# A nanobody against the formate dehydrogenase beta subunit

The target is the beta subunit of a Bacillota formate dehydrogenase, or possibly one domain of it: MAKGVLVDITRCMGCKSCQVACKQWNDLPASNPAFANGLTSPPDMDGYTYTTVKMEVIERDRDYIIRGAKRQCMHCEHPACASACFAKALQRDPKTGAVLYYPHLCVGCRYCMLACPFDIPKYQWDKQFPLVAKCQFCFDPEGKYDRLGRGLAPACVDTCPTGALKFGERDELLKEAWSRINSNPKYLKKVMGEKEAGGTSWLYISDVPFETFGFRPNLGIKPLPEYSHNFLKWTPIIAMGWGTLLTVLYHYTKRREQIASEGDKNVHM

The starting binder is a nanobody, numbered sequentially rather than by an antibody scheme: EVQLVESGGGLVQTGDSLRLSCAASGSSSSTYASAWFRQAPGKQRELVARVKNEDDTTYADFAKVRFTISRDTAKQTVYLQMSSLRPEDTAVYYCAVYYNYKDYWGQGTQVTVSS

Co-folded model of the target and the binder:
Amino acid sequence: MAKGVLVDITRCMGCKSCQVACKQWNDLPASNPAFANGLTSPPDMDGYTYTTVKMEVIERDRDYIIRGAKRQCMHCEHPACASACFAKALQRDPKTGAVLYYPHLCVGCRYCMLACPFDIPKYQWDKQFPLVAKCQFCFDPEGKYDRLGRGLAPACVDTCPTGALKFGERDELLKEAWSRINSNPKYLKKVMGEKEAGGTSWLYISDVPFETFGFRPNLGIKPLPEYSHNFLKWTPIIAMGWGTLLTVLYHYTKRREQIASEGDKNVHM
Amino acid sequence: EVQLVESGGGLVQTGDSLRLSCAASGSSSSTYASAWFRQAPGKQRELVARVKNEDDTTYADFAKVRFTISRDTAKQTVYLQMSSLRPEDTAVYYCAVYYNYKDYWGQGTQVTVSS
């Protein structure tokens, strides 16, 4: 069963403990202080920041509310970044659902940055040999940064004080998300990541529009790699059809030879 | 600095119940994640159960019916109630806590289930 995280935006208090936990766990350097809209710091993910809490002030019913949404790699079911990576430096682990980056395979082409519909992969622009940076779902099965392979939840989930982040099996989390939506009318009737880009491991529920936190409003529900697959899915069928045709022609030709041979025997006799 | 002390292990017979305790000292937070792991001889350490909040628990498949993890935040203690013990449950059981951006591990307590 693939793993997931349910993000309940209504429960986030904006403390940014998840950002600190991610940097501490992954041995990432501190960011230079900078703010967007006075509340979001650092303003965006970069080559040394795998996640940020996007803070927004929203006007509602002539009052103002503050909401925070943690953003990171969504760990897609059908990751466009992996499909764009001809060097196979980005691969999805089917057991956990984690989309992992293998730096020793990376050739630096940056196609993954262009391919991601969530604008997640970043580069270390300040290095001679820049690497792709993104959340690894705390999955590092043969290294020291592994939590999921050891049965632990991601560090960001374990540090969250309000329960805004819940780790578990994706299917069970999706059921939980809809249960919460159906139990309280405050929630939008949508789970972000359920169908978007073919489905993601990180799922969001919210009482304010998801576009507020940088989600694109027109994400498709088909896996982005499916478009190239639509042309290639016929290859086995065409090959089997040719094989069947050639087999039929072989047997037809062989049968014609047998009939001619039998005719010759009858002529001589 | 958090110190973890496991207790409650021992020798029991098949079908018995046992309750493991993990007391955390040096922690002032009531919002940390806790887990129980086990390691049988010759096998890799595996998750038994984890808890973060009252409604955020995870169990391994073998533990879903027979074991219950709980936490008493007032005592800063994590419990693992094990029921219907089988010889396959024989292992060293470890307590783990995620606190202040670090994982802490106990020394382990032996559970032996005789047939």
């Amino acid at each position: 069963m693939a793993k997931g995280v349910l993000v309940d935006i209504t429960r986030c208090m904006g403390c940014k403990s998840c950002q600190v936990a991610c940097k501490q766990w992954n041995d990432l350097p501190a960011s230079n202080p900078a703010f967007a809209n006075g509340l979001t710091s650092p303003p965006d993910m970069d080559g040394y920041t795998y996640t940020t809490v996007k803070m927004e002030v929203i006007e509602r019913d002539r009052d103002y509310i503050i909401r925070g949404a943690k953003r990171q790699c969504m760990h897609c079911e059908h990751p466009a970044c992996a499909s764009a990576c001809f060097a196979k430096a980005l691969q999805r682990d089917p057991k956990t659902g984690a989309v992992l980056y293998y730096p020793h395979l990376c050739v630096g082409c940056r196609y993954c940055m262009l391919a991601c519909p969530f604008d997640i992969p970043k580069y270390q622009w300040d290095k001679q040999f820049p690497l792709v940076a993104k959340c690894q779902f705390c999955f590092d099965p043969e290294g020291k940064y592994d939590r999921l392979g050891r049965g632990l939840a991601p560090a960001c989930v374990d540090t969250c004080p309000t329960g805004a982040l819940k780790f578990g099996e994706r299917d069970e989390l999706l059921k939980e998300a809809w249960s919460r939506i159906n139990s309280n009318p405050k929630y939008l009737k949508k789970v972000m990541g359920e169908k978007e880009a073919g489905g993601t491991s990180w799922l969001y529920i919210s009482d304010v529009p998801f576009e507020t936190f940088g989600f694109r409003p027109n994400l498709g529900i088909k896996p982005l790699p499916e478009y190239s697959h639509n042309f290639l899915k016929w290859t086995p069928i065409i090959a089997m059809g040719w094989g069947t045709l050639l087999t039929v022609l072989y047997h037809y030709t062989k049968r014609r030879e047998q009939i001619a041979s039998e005719g010759d025997k009858n002529v001589h006799m | 600095e958090v110190q973890l002390v496991e207790s409650g292990g021992g020798l029991v017979q098949t079908g018995d119940s046992l309750r493991l305790s993990c007391a955390a000292s040096g922690s002032s937070s009531s919002t940390y994640a806790s887990a129980w792991f086990r390691q049988a001889p010759g096998k890799q350490r595996e998750l038994v159960a984890r808890v973060k909040n009252e409604d955020d628990t995870t169990y391994a498949d073998f533990a879903k019916v027979r074991f219950t993890i709980s936490r008493d935040t007032a005592k800063q203690t994590v419990y693992l109630q094990m029921s219907s013990l089988r010889p396959e449950d024989t292992a060293v059981y470890y307590c783990a806590v995620y606190y202040n951006y670090k994982d802490y591990w106990g020394q382990g307590t032996q559970v032996t289930v005789s047939s």

The target's site includes helical residues from Ser17 to Trp25, a stretch of helix and loop from Arg147 to Gly163, and a strand at Leu165 to Phe167. The binder's CDR3 faces the helices, CDR1 and CDR2 meet the region around target Asp158, and framework residues Phe37 and Leu47 rest against target Gly151. All structures and binding changes here are computed predictions, untested by experiment.

## CDR3 and the neighbouring loops

What follows from changing binder Asp56 to Gly, Tyr98 to Arg and Tyr101 to Arg together? The mutant is expected to reduce affinity greatly, and it has no reliable pose. In the starting design, Asp56 in CDR2 only grazes the target's strand. In CDR3, Tyr98 packs against target Arg147, Ala155, Asp158 and Thr159, while Tyr101 covers Val20, Ala21 and Gln24 and hydrogen-bonds to Ser17. Flexible, charged arginines probably replace these rings poorly, though no single substitution can be blamed.

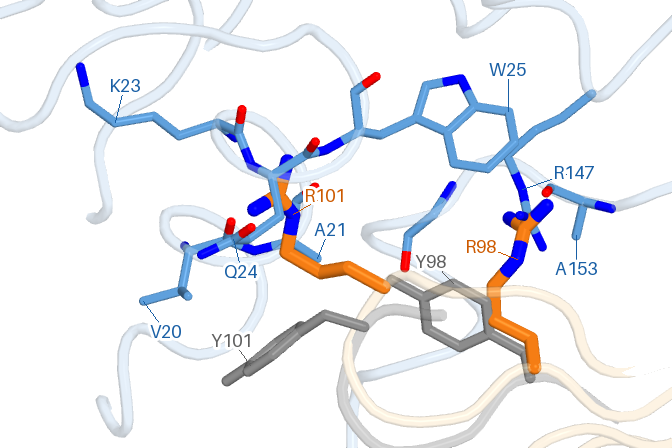
Tyr98 to Arg and Tyr101 to Arg, laid onto the earlier pose near target Ala21, Gln24 and Arg147, with old side chains gray, new ones orange and target residues blue. These views use one predicted model apiece and draw its polar contacts as dashes; the text counts only contacts that most of the models share.

How does Thr31 to Glu fare in CDR1? Predicted affinity is essentially unchanged. Threonine brushes target Asp158 and Pro161, and glutamate brushes only Pro161, so this position seems too peripheral for the charge to matter.

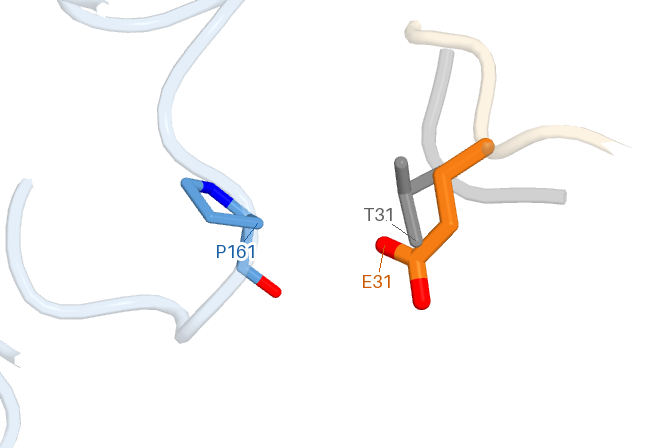
Thr31 to Glu beside target Pro161.

What about Asn53 to Pro, Asp55 to Trp and Tyr98 to Asp? This mutant is far inferior by the score and cannot be placed with confidence. In CDR2, Asn53 hardly meets target Gly163, and Asp55 makes a backbone hydrogen bond to Lys166. Proline and tryptophan might distort that loop, while Asp98 would trade a ring for a negative charge near target Asp158.

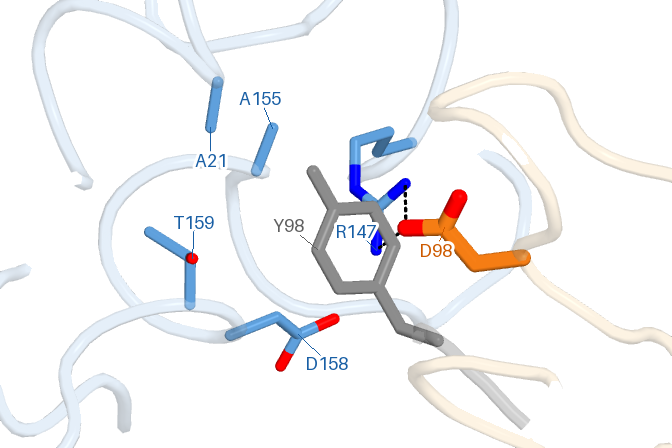
Tyr98 to Asp, with target Arg147, Ala155, Asp158 and Thr159.

What does Asp103 to Lys do in CDR3? A large drop in affinity is expected, and no dependable pose emerges. Asp103 forms a salt bridge with target Arg147, so lysine presumably turns attraction into repulsion.

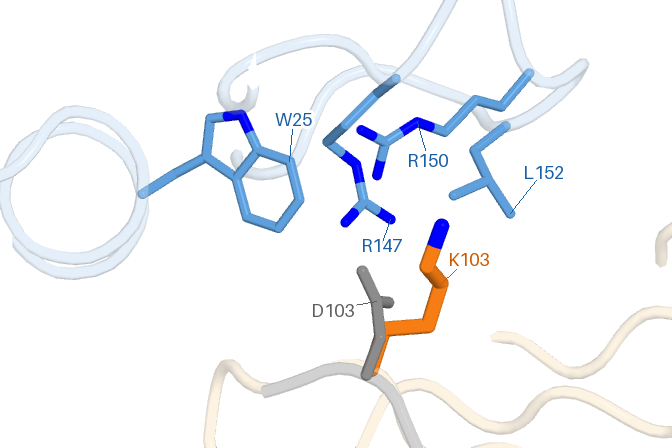
Asp103 to Lys, laid onto the earlier pose near target Trp25, Arg147 and Arg150.

And Tyr101 to Thr alone? The mutant is greatly inferior by the score. Threonine still packs against target Gln24 but loses Val20, Ala21 and the hydrogen bond to Ser17. It keeps a hydroxyl, yet appears too short to span this helical surface.

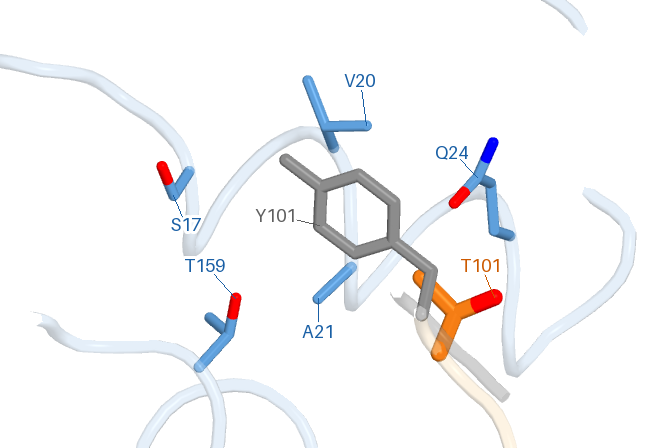
Tyr101 to Thr, with target Ser17, Val20, Ala21 and Gln24.

## CDR2 and the aromatic positions

What happens with Asp55 to Asn? It is expected to enhance affinity, and this mutant becomes the best design so far. Position 55 itself slips from a backbone hydrogen bond with target Lys166 to a faint contact. Nearby, binder Lys52 stops packing on target Val157 and hydrogen-bonds to the backbones of Val157 and Leu165. Binder Arg50 exchanges its salt bridge with Asp158 for a hydrogen bond to the Gly151 backbone. Removing a negative charge may free these positive side chains to settle differently.

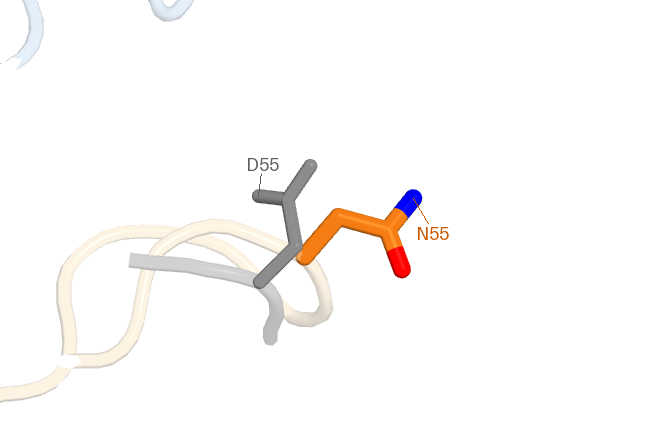
Asp55 to Asn, with no target residue near enough to be drawn.

With Asn55 carried forward, how do Thr31 to Ala, Tyr98 to Thr and Tyr101 to Phe fare together? They are expected to reduce affinity sharply, and the model finds no convincing pose. Thr31 only skims target Pro161. Thr98 would lack the ring that lies against Arg147, Asp158 and Thr159, and Phe101 could not hydrogen-bond to Ser17. Either loss could contribute.

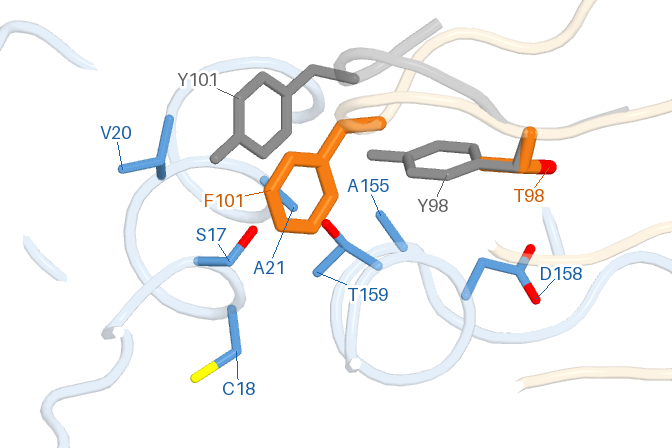
Tyr98 to Thr and Tyr101 to Phe, laid onto the earlier pose near target Ser17, Ala21 and Asp158.

What does Tyr98 to Phe do alone? By the score, it is inferior to the best design so far. The ring keeps target Arg147, Asp158 and Thr159 and adds Ala155. Elsewhere, binder Lys52 regains its packing on Val157, binder Asp103 no longer sits close to the like charge of Asp158, and binder Arg50 loses its hydrogen bond to Gly151. These mixed changes do not clearly explain the decline.

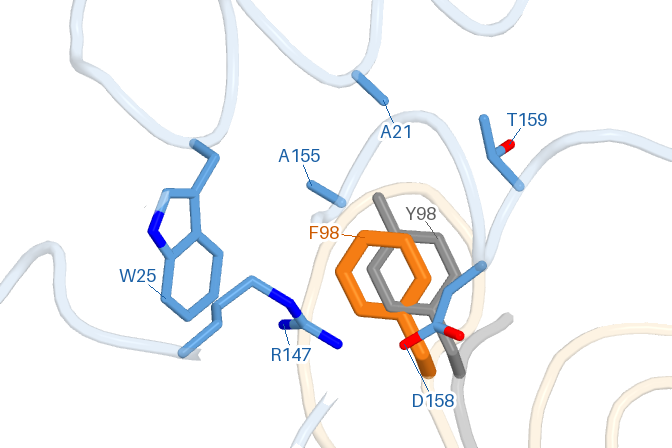
Tyr98 to Phe, with target Arg147, Ala155, Asp158 and Thr159.

## The edges of CDR1 and CDR2

Does Tyr32 to Asn in CDR1 make a difference? The mutant is about level by the score. Neither side chain touches the target steadily. Binder Thr31 gains packing on target Pro161, while Lys52 loses its hydrogen bond to Leu165.

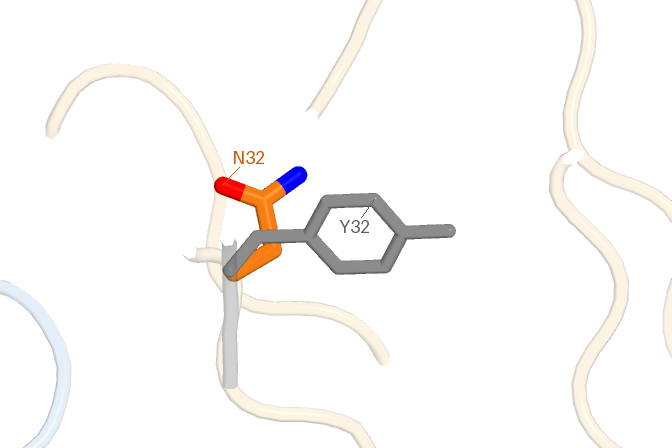
Tyr32 to Asn, with no target residue close enough to show.

What of Thr58 to Asn in CDR2? Expected affinity stays much the same. Threonine lightly touches target Phe167, and asparagine also grazes Gly168. Binder Arg50 returns from Gly151 to its salt bridge with Asp158, and Lys52 lets go of Leu165. Those particular hydrogen bonds therefore seem dispensable.

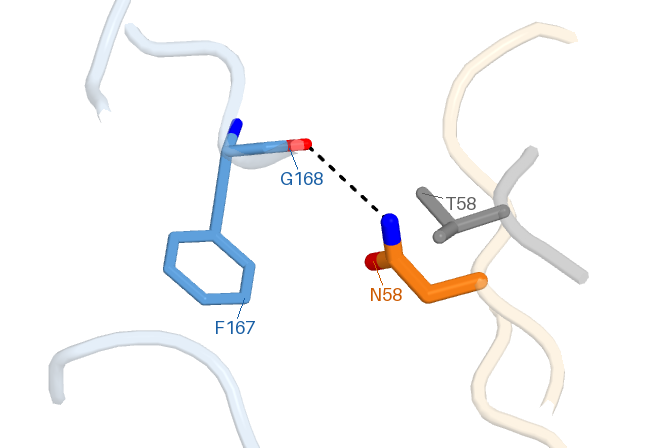
Thr58 to Asn beside target Phe167 and Gly168.

How does Asn53 to Tyr turn out? It is expected to reduce affinity. Asparagine sits loosely by target Pro161, Thr162 and Gly163, whereas tyrosine packs on Pro161. The firmer contact does not account for the result, though a bulky ring may suit this loop poorly.

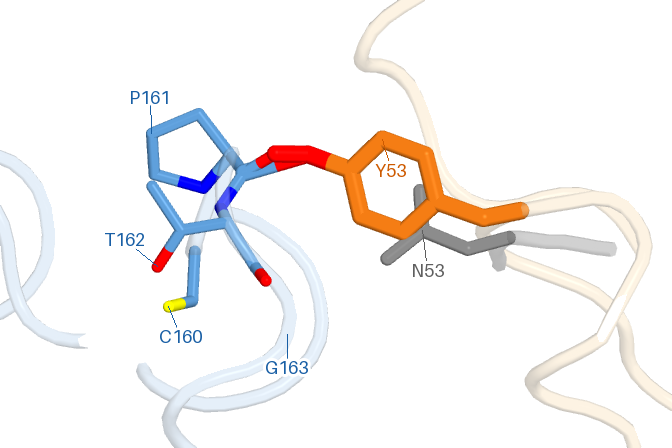
Asn53 to Tyr, with target Pro161, Thr162 and Gly163.

## Around target Arg147 and Asp158

What comes of Arg50 to Ser, Asp56 to Asn and Asp103 to Glu? The combination is far inferior by the score, with no trustworthy pose. Arg50, in CDR2, hydrogen-bonds to target Gly151 and packs on Ala153 and Phe167, a reach that serine lacks. Asp56 only skims Leu165 and Lys166. Glu103 keeps the charge that pairs with Arg147, but its length might misplace it near Asp158. The effects cannot be separated.

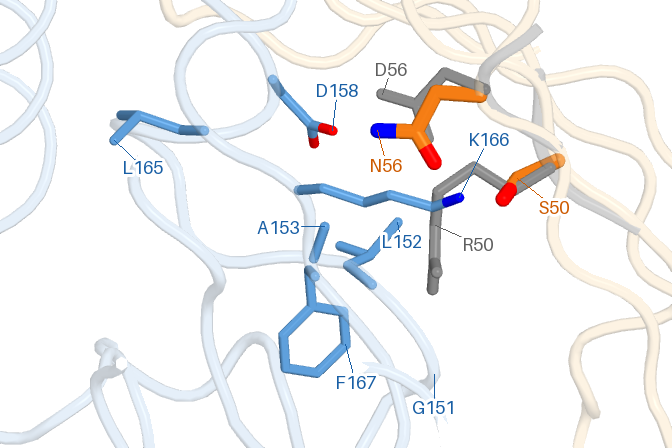
Arg50 to Ser and Asp56 to Asn, laid onto the earlier pose near target Gly151, Ala153 and Lys166.

What is the effect of Tyr98 to Gln alone? Predicted affinity falls steeply, and the pose becomes uncertain. Glutamine offers polar groups but no ring to lay against target Arg147, Asp158 and Thr159. Together with the milder result for phenylalanine, this suggests that the ring matters more than the hydroxyl.

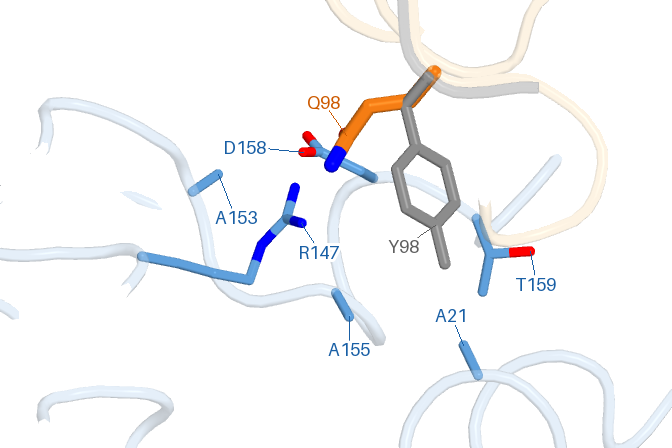
Tyr98 to Gln, laid onto the earlier pose near target Arg147, Asp158 and Thr159.

How do Ala33 to Tyr, Lys52 to His and Asp103 to Leu act together? They are expected to reduce affinity greatly, and no credible pose results. Ala33, in CDR1, lies against target Asp158, where tyrosine may not fit. Lys52 also packs on Asp158, and histidine may fall short of its hydrogen bonds to Val157 and Leu165. Leucine cannot form the salt bridge with Arg147.

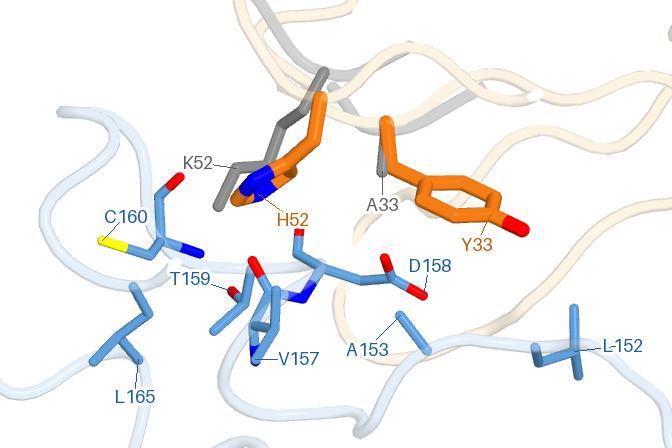
Ala33 to Tyr and Lys52 to His, laid onto the earlier pose near target Val157, Asp158 and Leu165.

What does Lys102 to Arg do in CDR3? The mutant is inferior by the score, although neither residue has a steady target contact. Binder Arg50 shifts from Gly151 to Asp158, Asp103 moves away from Asp158, and binder Lys64 loses a salt bridge with target Glu172. Any effect is probably indirect.

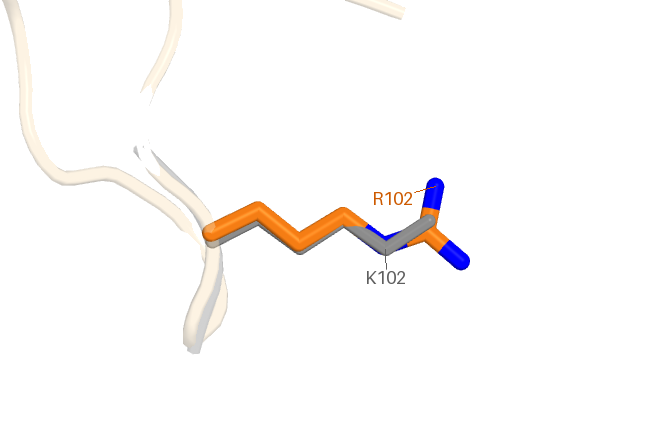
Lys102 to Arg, with no target residue within drawing range.

What happens when Tyr32 to Asn, Ala33 to Gly and Tyr98 to Phe are combined? The mutant is superior by the score, and all three substitutions are kept. Asn32 now grazes target Asp158, and Gly33 replaces alanine's packing with a backbone-to-backbone hydrogen bond to that residue. Phe98 keeps Arg147 and Asp158, gives up Thr159, and adds Trp25 and Ala155. Binder Leu47 takes over from Phe37 against Gly151, and Arg50 gains packing on Leu152, while the Arg50–Gly151 and Lys52–Val157 hydrogen bonds disappear.

Losing the alanine methyl may let the backbones approach and reseat the ring. Gly33 is never tried alone, however, so the credit belongs to the combination.

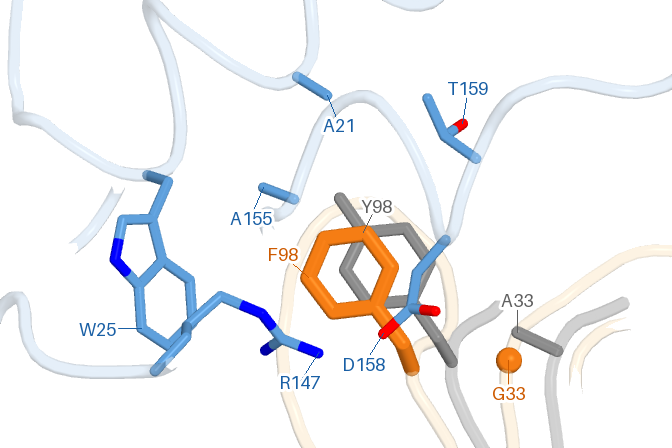
Ala33 to Gly and Tyr98 to Phe, with target Trp25, Arg147, Ala155 and Asp158.

## The whole interface

The best design overall carries Asn32, Gly33, Asn55 and Phe98. It is far superior to the start by the score, and its interface is predicted with confidence.

Its sequence is: EVQLVESGGGLVQTGDSLRLSCAASGSSSSTNGSAWFRQAPGKQRELVARVKNENDTTYADFAKVRFTISRDTAKQTVYLQMSSLRPEDTAVYYCAVFYNYKDYWGQGTQVTVSS

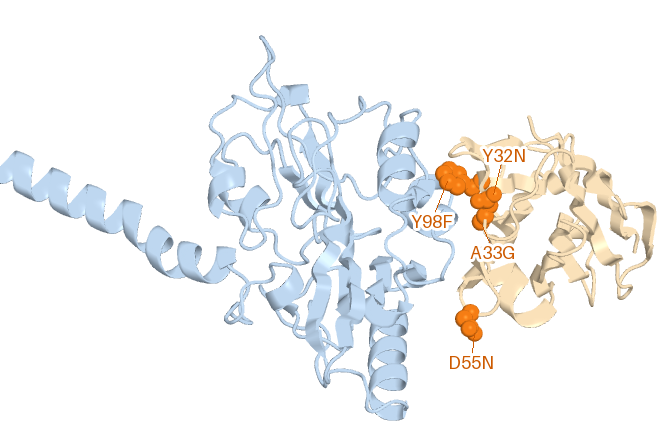
The final complex, with the target pale blue, the binder pale orange and side chains that differ from the start as orange spheres.

The predictions favor two aromatic side chains in CDR3: Tyr101 across target Val20, Ala21 and Gln24, and a ring at binder position 98 against Arg147 and Asp158. Phenylalanine is favored there only in company with Asn32 and Gly33, whose backbone bonds to target Asp158. Binder Asp103 supplies a negative partner for target Arg147.

In CDR2, neutral asparagine is preferred to aspartate at position 55. The long, positive Arg50 and Lys52 engage target Asp158 and the nearby backbone, although neither is tested alone. Binder positions 31, 32 and 58 tolerate the single substitutions tried.

The predictions argue against losing either ring, reversing the charge at 103, or placing tyrosine at 53 or arginine at 102.